Side-chain substitutions in a minibinder against a DUF2141 protein

The target is a DUF2141 domain-containing protein from Caulobacteraceae.

Target sequence: MLKTLSLAVAMTLSATGAAAAELTLEFPEVGGGGQVSIAVFDNGEGWLRRTRPVWAETRAVGAGPIRVTRDLPPGAYAVMAYHDRNANGRLDTLPVGLPTEAYGFSNNSRGLFGPPAWRQAAFQLTGSGARQLIRLR

Starting binder sequence: QFYKFNYSEKEAEAVLRLVGRQKDLTPEEVDRLSAEDVYRLGLEDNGDDPEYRERAEYFKKFLEKYYEKR

Here is the predicted structure of the unmutated complex.
Amino acid sequence: MLKTLSLAVAMTLSATGAAAAELTLEFPEVGGGGQVSIAVFDNGEGWLRRTRPVWAETRAVGAGPIRVTRDLPPGAYAVMAYHDRNANGRLDTLPVGLPTEAYGFSNNSRGLFGPPAWRQAAFQLTGSGARQLIRLR
Amino acid sequence: QFYKFNYSEKEAEAVLRLVGRQKDLTPEEVDRLSAEDVYRLGLEDNGDDPEYRERAEYFKKFLEKYYEKR
Repeated sequence: MLKTLSLAVAMTLSATGAAAAELTLEFPEVGGGGQVSIAVFDNGEGWLRRTRPVWAETRAVGAGPIRVTRDLPPGAYAVMAYHDRNANGRLDTLPVGLPTEAYGFSNNSRGLFGPPAWRQAAFQLTGSGARQLIRLR
Repeated sequence: QFYKFNYSEKEAEAVLRLVGRQKDLTPEEVDRLSAEDVYRLGLEDNGDDPEYRERAEYFKKFLEKYYEKR
């Protein structure tokens, strides 16, 4: 491998030098044990279909608020989360399709008869980072 | 008595609890809601989605049956 070629490739590949930005998610007022399941999406189709989140994580419910952080490329994101009180790893629903557990979305957006639209939940993660305070209810 | 009847009542109560949580309503405010009120509250978020409107209509009818038994 020639050194001059490696240098040129490094300059071309510095597209990954678009800085990762810090996304912080906070979930206040979580109690009653179990865990919080979190899914982050970077596109409206994935959001609509609940498929292929770019970041998915669970956190045990403890004595205080839950805070999680991830470095992601700058761009549009949306978050959904739910309180999995029985820790079965899924959002439990009634036979009519409504959630039985507390849940929440980025921008504290709401969707009584289904999740909110992408445009309501989406936010921009810029180079300065982003913080989302999400109430589960 | 049919078990299906009792099951529907529990679901209606769960729907109303969900409405209270999602719309920041007190229990007293929830108790004053009609089926039409719940329908309209639900459409505030996603009312331009045809499938969402169909589901809202279903829950309106579901709650209407619950209120008839009360």

All structures and binding outcomes here are computed predictions, and none has been checked by experiment.

Trial 1. The starting design, the first reference, receives Q to F at position 22 in helix 1 and D to W at loop position 48. Q22 lies against target Y103 and L112 and hydrogen-bonds through its backbone to target R110; D48 has no lasting contact. The variant is predicted to bind more weakly. It cannot be placed reliably on the target, so neither ring can be singled out as the cause.

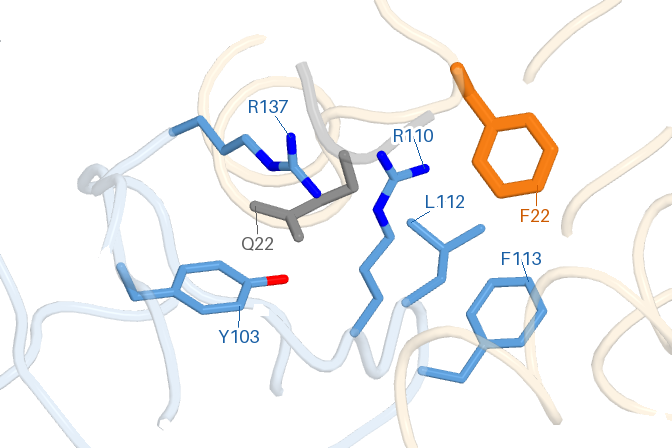
Q to F at position 22, overlaid on the reference pose, with the old side chain gray, the new one orange and target residues, including Y103, R110 and L112, blue. Only one of the repeated predictions is pictured each time, with dashes for its possible hydrogen bonds; the description keeps to bonds found in a majority of the models.

Trial 2. The substitutions are V to I at position 19, Q to K at position 22 and N to S at loop position 46. V19 and Q22 touch target L112, and N46 hydrogen-bonds to the target's A117 backbone. Predicted binding is about the same, and the reference stands. In a shifted pose, I19 and K22 still meet target L112, which may be why they are tolerated, while S46 only grazes the target.

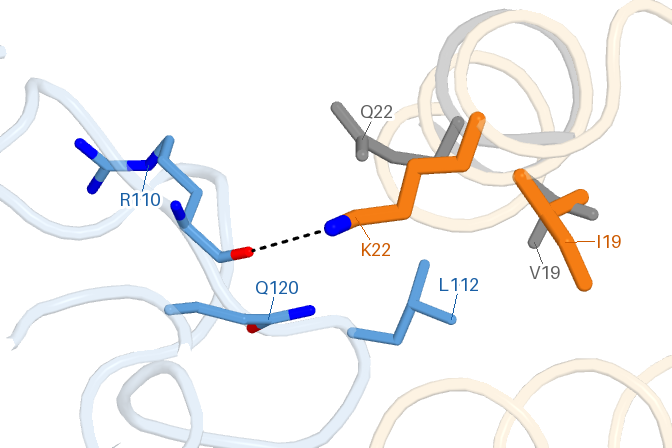
V to I at position 19 and Q to K at position 22 near target R110 and L112, with the old binder overlaid on the new pose.

Trial 3. This trial combines R to Q at position 21, Q to E at position 22 and, in helix 4, R to M at position 55. R21 rests on target R137, Q22 on target Y103 and L112, and R55 on target F113. The result is expected to be a weaker binder. No dependable pose emerges to show which change matters.

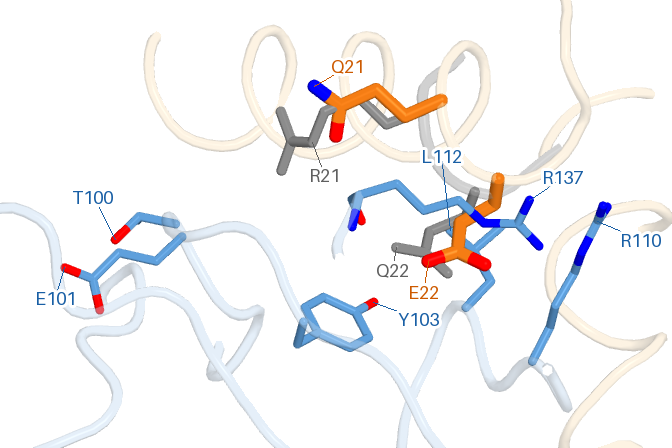
R to Q at position 21 and Q to E at position 22, overlaid on the reference pose near target Y103, L112 and R137.

Trial 4. Helix 1 takes L to H at position 18, and helix 3 takes R to E at position 40. L18 sits against target L98, Y103 and L112, whereas R40 has no regular partner. The variant is predicted to bind more tightly and becomes the reference. H18 still touches target L98 and Y103 and now hydrogen-bonds to the target's L112 backbone. A ring that both packs and bonds plausibly suits this site, although E40, still out of contact, could contribute through overall charge.

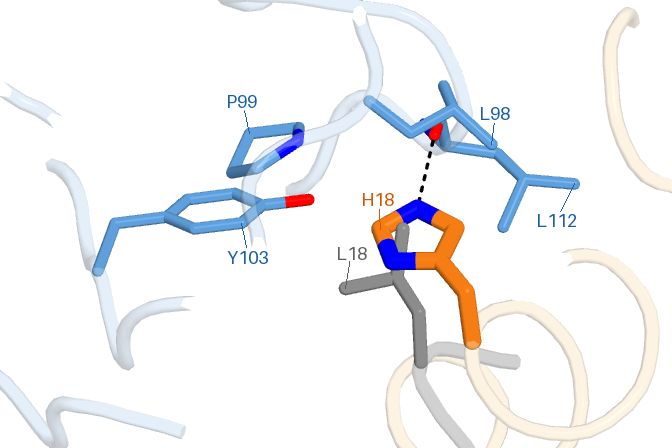
L to H at position 18 among target L98, P99, Y103 and L112.

Trial 5. E to N at position 11 in helix 1 accompanies two loop substitutions, D to S at position 45 and D to W at position 49. E11 touches target P95, the D45 backbone bonds to target Q120, and D49 has no stable contact. Little change in binding is predicted, so none is kept. N11 meets target V96, W49 meets target L48, and S45 reaches target G111, L112 and A117. Lost packing by binder A14, V15 and H18 may cancel these gains.

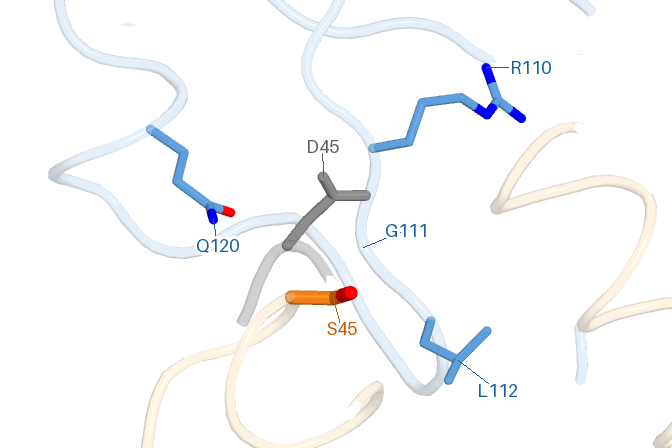
D to S at position 45 near target R110, G111, L112 and Q120.

Trial 6. The substitutions are K to F at position 23 in helix 1, N to W at position 46 and F to I at position 59 in helix 4. K23 grazes target L112, N46 bonds to the target backbone at R110 and A117, and F59 touches target V96, L98 and F113. The variant is expected to bind about as well as the reference, which stays. I59 keeps the same hydrophobic partners, and F23 settles on target R110 and L112, perhaps offsetting the hydrogen bonds that W46 gives up.

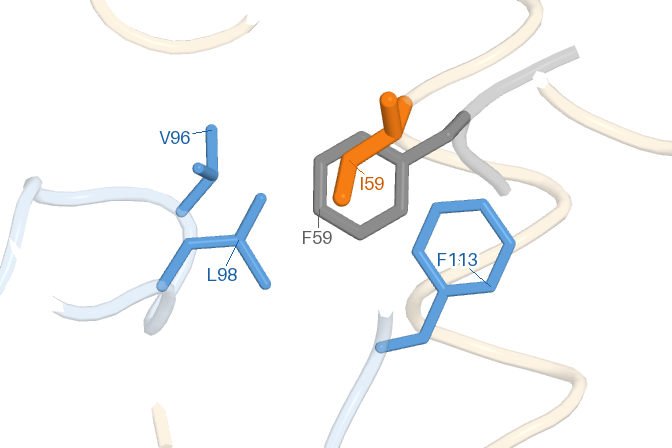
F to I at position 59 beside target V96, L98 and F113.

Trial 7. G to M at position 42 in helix 3 is paired with F to W at position 59. G42 brushes target L112 and F113, while F59 lies on target V96, L98 and F113. The pair is predicted to bind more weakly. M42 packs against target L112 and F113, but W59 loses target L98, and binder Y52 and A56 also lose contacts. The added bulk may displace helix 4.

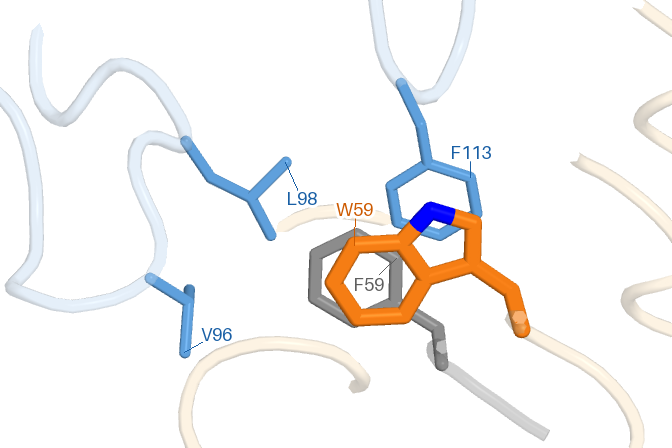
F to W at position 59 beside target V96, L98 and F113.

Trial 8. The reference receives K to R at position 23, D to S at position 45 and D to E at position 48. K23 skims target L112, the D45 backbone bonds to target Q120, and D48 forms a salt bridge with target R119. This design is expected to be a stronger binder, and all three substitutions carry forward. E48 keeps the bridge, R23 bonds to the target backbone at G111, and S45 does so at R110 and A117. Closer polar pairing with this target loop is a likely reason.

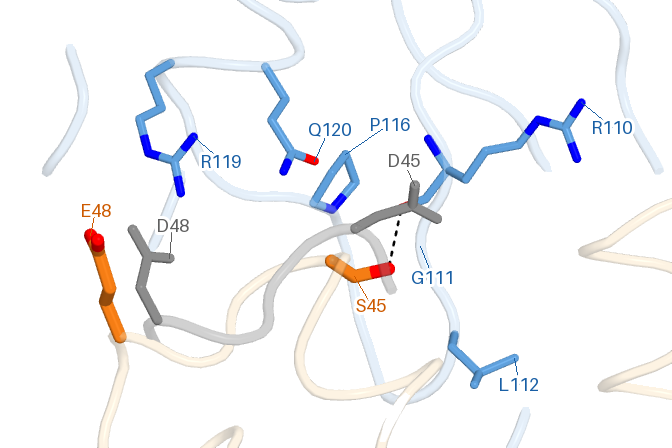
D to S at position 45 and D to E at position 48 near target R110, G111, R119 and Q120.

Trial 9. D to A at position 31 in helix 2 joins D to W at position 49 and E to A at position 54 in helix 4. Of the old residues, only D49 has a regular contact, now with target L48. The variant is predicted to bind more weakly and is set aside. W49 also touches target L48, and neither alanine engages the target, so the contacts do not explain the decline.

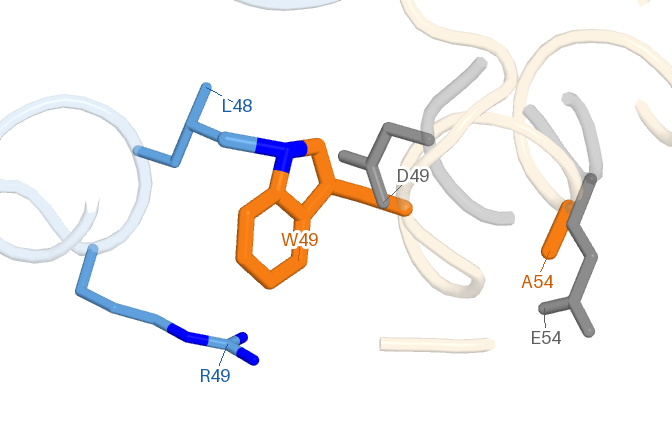
D to W at position 49 and E to A at position 54, with target L48 and R49.

Trial 10. Here D to W at position 49 comes with E to N at position 11 and K to R at position 61 in helix 4. D49 touches target L48, E11 touches target P95, and K61 has no lasting partner. The combination is predicted to bind more tightly and becomes the reference. Only W49 of the three holds a contact, again with target L48. Elsewhere, binder F5 gains target P99 and T100, and binder V15 moves from target L98 to P99. This repacking may explain more than W49 does, since that tryptophan also appears in trials 5 and 9.

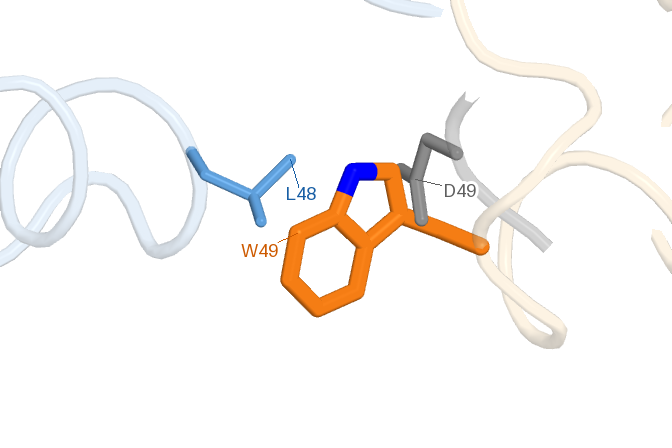
D to W at position 49 beside target L48.

Trial 11. The substitutions are H to Y at position 18, R to V at position 23 and R to Q at position 55. Each old residue hydrogen-bonds to the target backbone: H18 at L112, R23 at G111, and R55 at V96 and F113. The variant is expected to be a far weaker binder. Y18 retains its bond, but V23 and Q55 do not, and the pose shifts, taking binder F5 and V15 off target P99. Losing the arginines, enlarging the ring or both could be responsible.

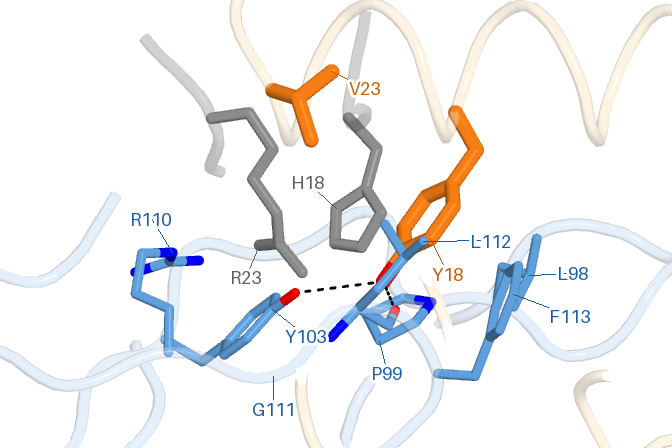
H to Y at position 18 and R to V at position 23 near target P99, Y103, G111 and L112.

Trial 12. Q to Y at position 22 is combined with G to V at position 42. Q22 now touches target L112 and bonds to the target's R137 backbone; G42 just reaches target L112 and F113. The design is predicted to bind much more weakly. With no trustworthy pose, crowding around target L112 is only a possible explanation.

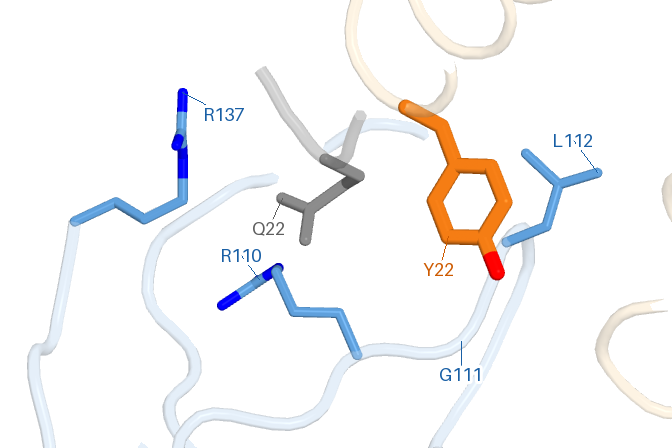
Q to Y at position 22 near target R110, G111, L112 and R137.

Trial 13. This trial makes F to W at loop position 2, V to Y at position 15 in helix 1 and L to Y at position 41 in helix 3. F2 rests on target G97 and L98, V15 rests on target P99 and F113, and L41 grazes target L112. A much weaker binder is expected. Its placement is uncertain, but all three side chains grow, and the space around V15 may be too small for tyrosine.

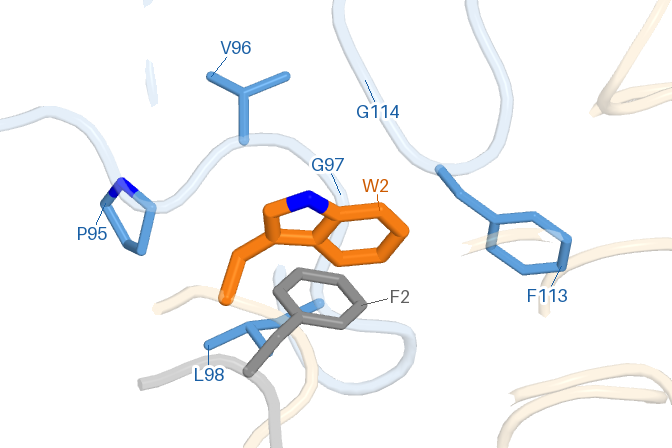
F to W at position 2, overlaid on the reference pose near target V96, G97 and L98.

Trial 14. The reference receives R to F at position 21, N to Y at position 46 and R to V at position 55. The old residues bond to the target backbone: R21 at P99, N46 at P115, and R55 at V96 and F113. The variant is predicted to bind far more weakly. In an altered pose, F21 lies on target R137, V55 lies on target F113, and Y46 bonds to target F113 and G114. The hydrophobic replacements cannot make arginine's side-chain hydrogen bonds, which may contribute to the loss.

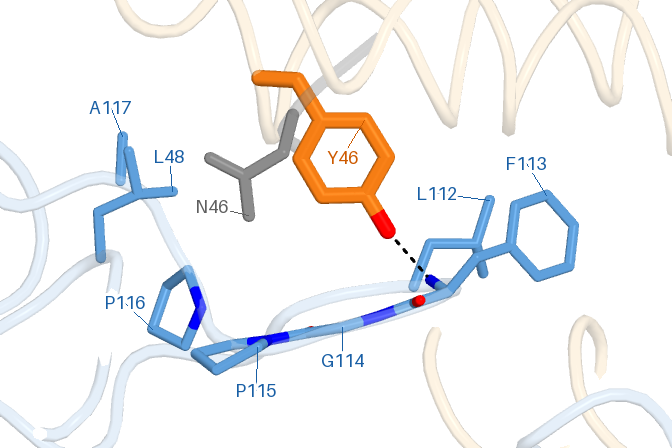
N to Y at position 46 near target L48, F113, G114 and P115.

Trial 15. N to E at position 46 accompanies two helix 4 substitutions, E to D at position 51 and F to M at position 59. N46 bonds to target P115, E51 forms a salt bridge with target R50, and F59 touches target P99 and F113. This is expected to be a far weaker binder. The pose moves, E46 and D51 disengage, and M59 keeps only target F113. Aspartate may be too short for the bridge, and glutamate lacks asparagine's hydrogen-bond donor.

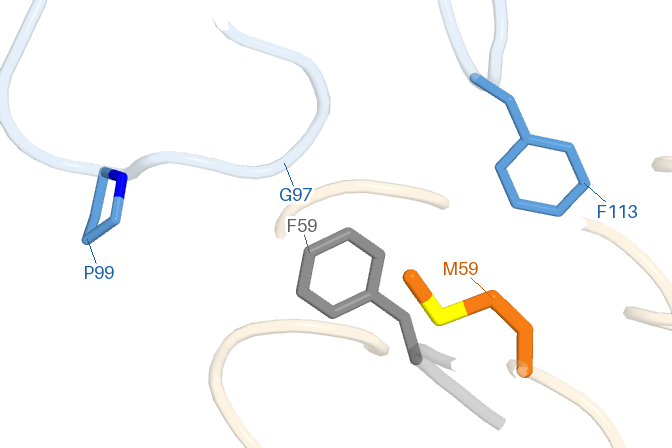
F to M at position 59 beside target G97, P99 and F113.

Trial 16. The substitutions are R to D at position 23, D to F at loop position 24 and W to I at position 49. R23 bonds to target G111, D24 forms salt bridges with target R110 and R137, and W49 touches target L48. The variant is predicted to bind much more weakly. As the binder shifts, D23 pairs with target R110, F24 lies against target R135 and R137, and I49 moves to target A117. The relocated acid may be a poor replacement for one that reaches both arginines.

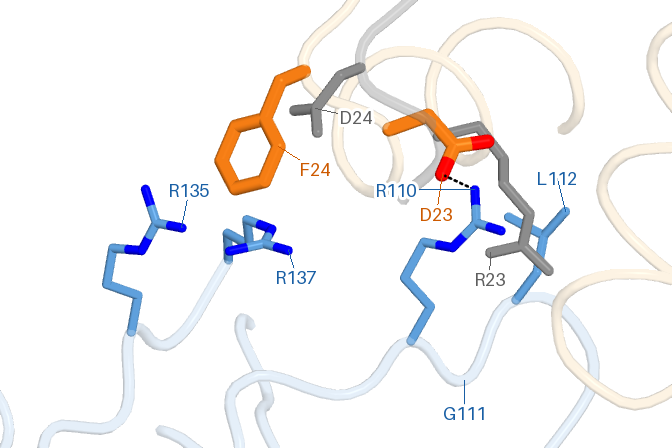
R to D at position 23 and D to F at position 24 near target R110, G111, R135 and R137.

Trial 17. N to P at loop position 6 joins D to A at position 31 and E to A at position 54. None of the old residues has a lasting target contact. The design is predicted to bind more tightly and becomes the reference. The new residues also stay out of contact, while binder S45 gains target P116 and binder N46 gains target L48. Proline might stiffen the loop carrying binder F5. However, both alanines also appear in trial 9, on a different reference, and the cause remains uncertain.

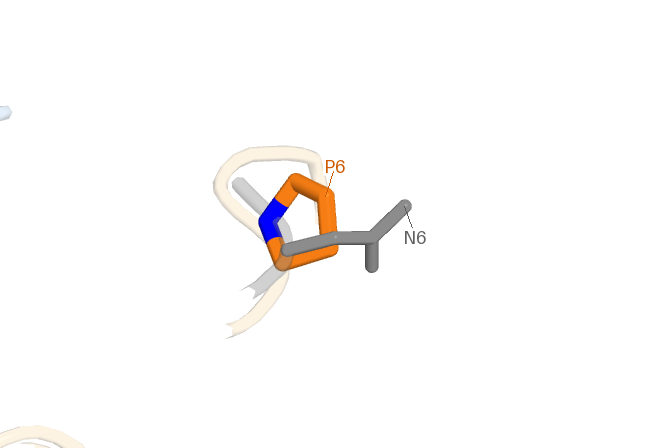
N to P at position 6, with no target residue near enough to be drawn.

Trial 18. This trial makes F to Y at position 2, R to V at position 21 and Y to R at position 52 in helix 4. F2 touches target L98, and R21 bonds to target P99 and R137. Y52 nestles against target L48, G114 and P115 and bonds to target L48 and R50. A far weaker binder is expected. No reliable pose is found, though R52 would plausibly sacrifice aromatic packing and repel target R50.

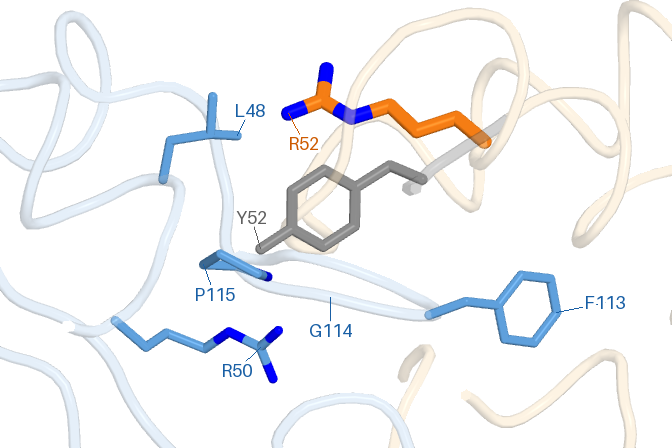
Y to R at position 52, overlaid on the reference pose near target L48, R50, G114 and P115.

Trial 19. Helix 3 takes V to E at position 38 and L to M at position 41. V38 sits against target F113, and L41 only brushes target L112. The variant is predicted to bind much more weakly. Its position on the target is unresolved, but burying a charge against the target's F113 ring is a likely cost.

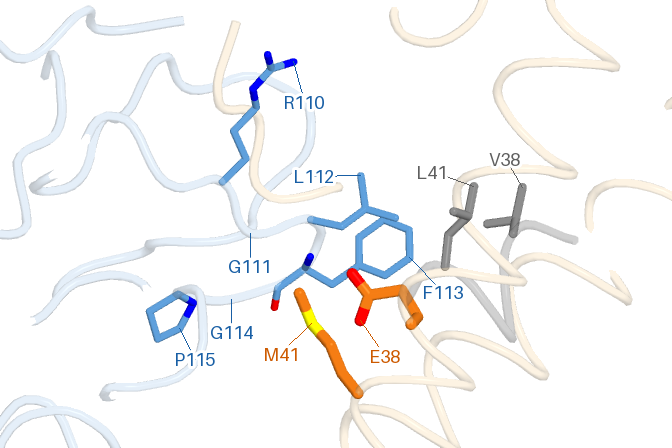
V to E at position 38 and L to M at position 41, overlaid on the reference pose near target L112 and F113.

The best design is that of trial 17, which also carries the substitutions of trials 4, 8 and 10. It is predicted to bind far more tightly than the starting design, with a confidently modeled interface.

Final binder sequence: QFYKFPYSEKNAEAVLRHVGRQRDLTPEEVARLSAEDVYELGLESNGEWPEYRARAEYFKRFLEKYYEKR

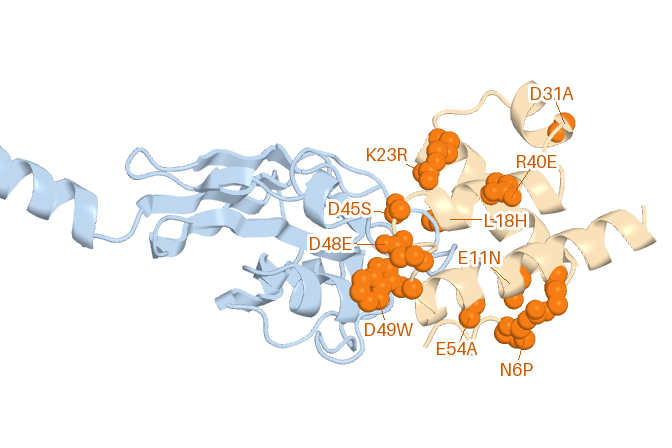
The final complex, with the target pale blue, the binder pale orange and side chains that differ from the start as orange spheres.

The predictions favor a binder that covers the target's hydrophobic loop residues, especially L98, P99, L112 and F113. Phenylalanines at binder positions 2, 5 and 59 and compact valines at 15, 19 and 38 supply this surface, while aromatic W49 and Y52 meet target L48. They also favor side chains that hydrogen-bond to the target's exposed backbone: histidine at 18, arginines at 21, 23 and 55, amides at 22 and 46, and tyrosine at 52. A small serine at 45 fits against target P116. Acids complete the interface, with D24 pairing with target R110 and R137, and E51 with target R50.

The predictions disfavor designs with added bulk at binder positions 15 or 42, an aromatic or acidic residue at 22, a charge at 38 or 52, or the loss of those arginines and acids. Because every trial changes several residues together, these preferences are inferences from combinations, and no single substitution is shown to be decisive.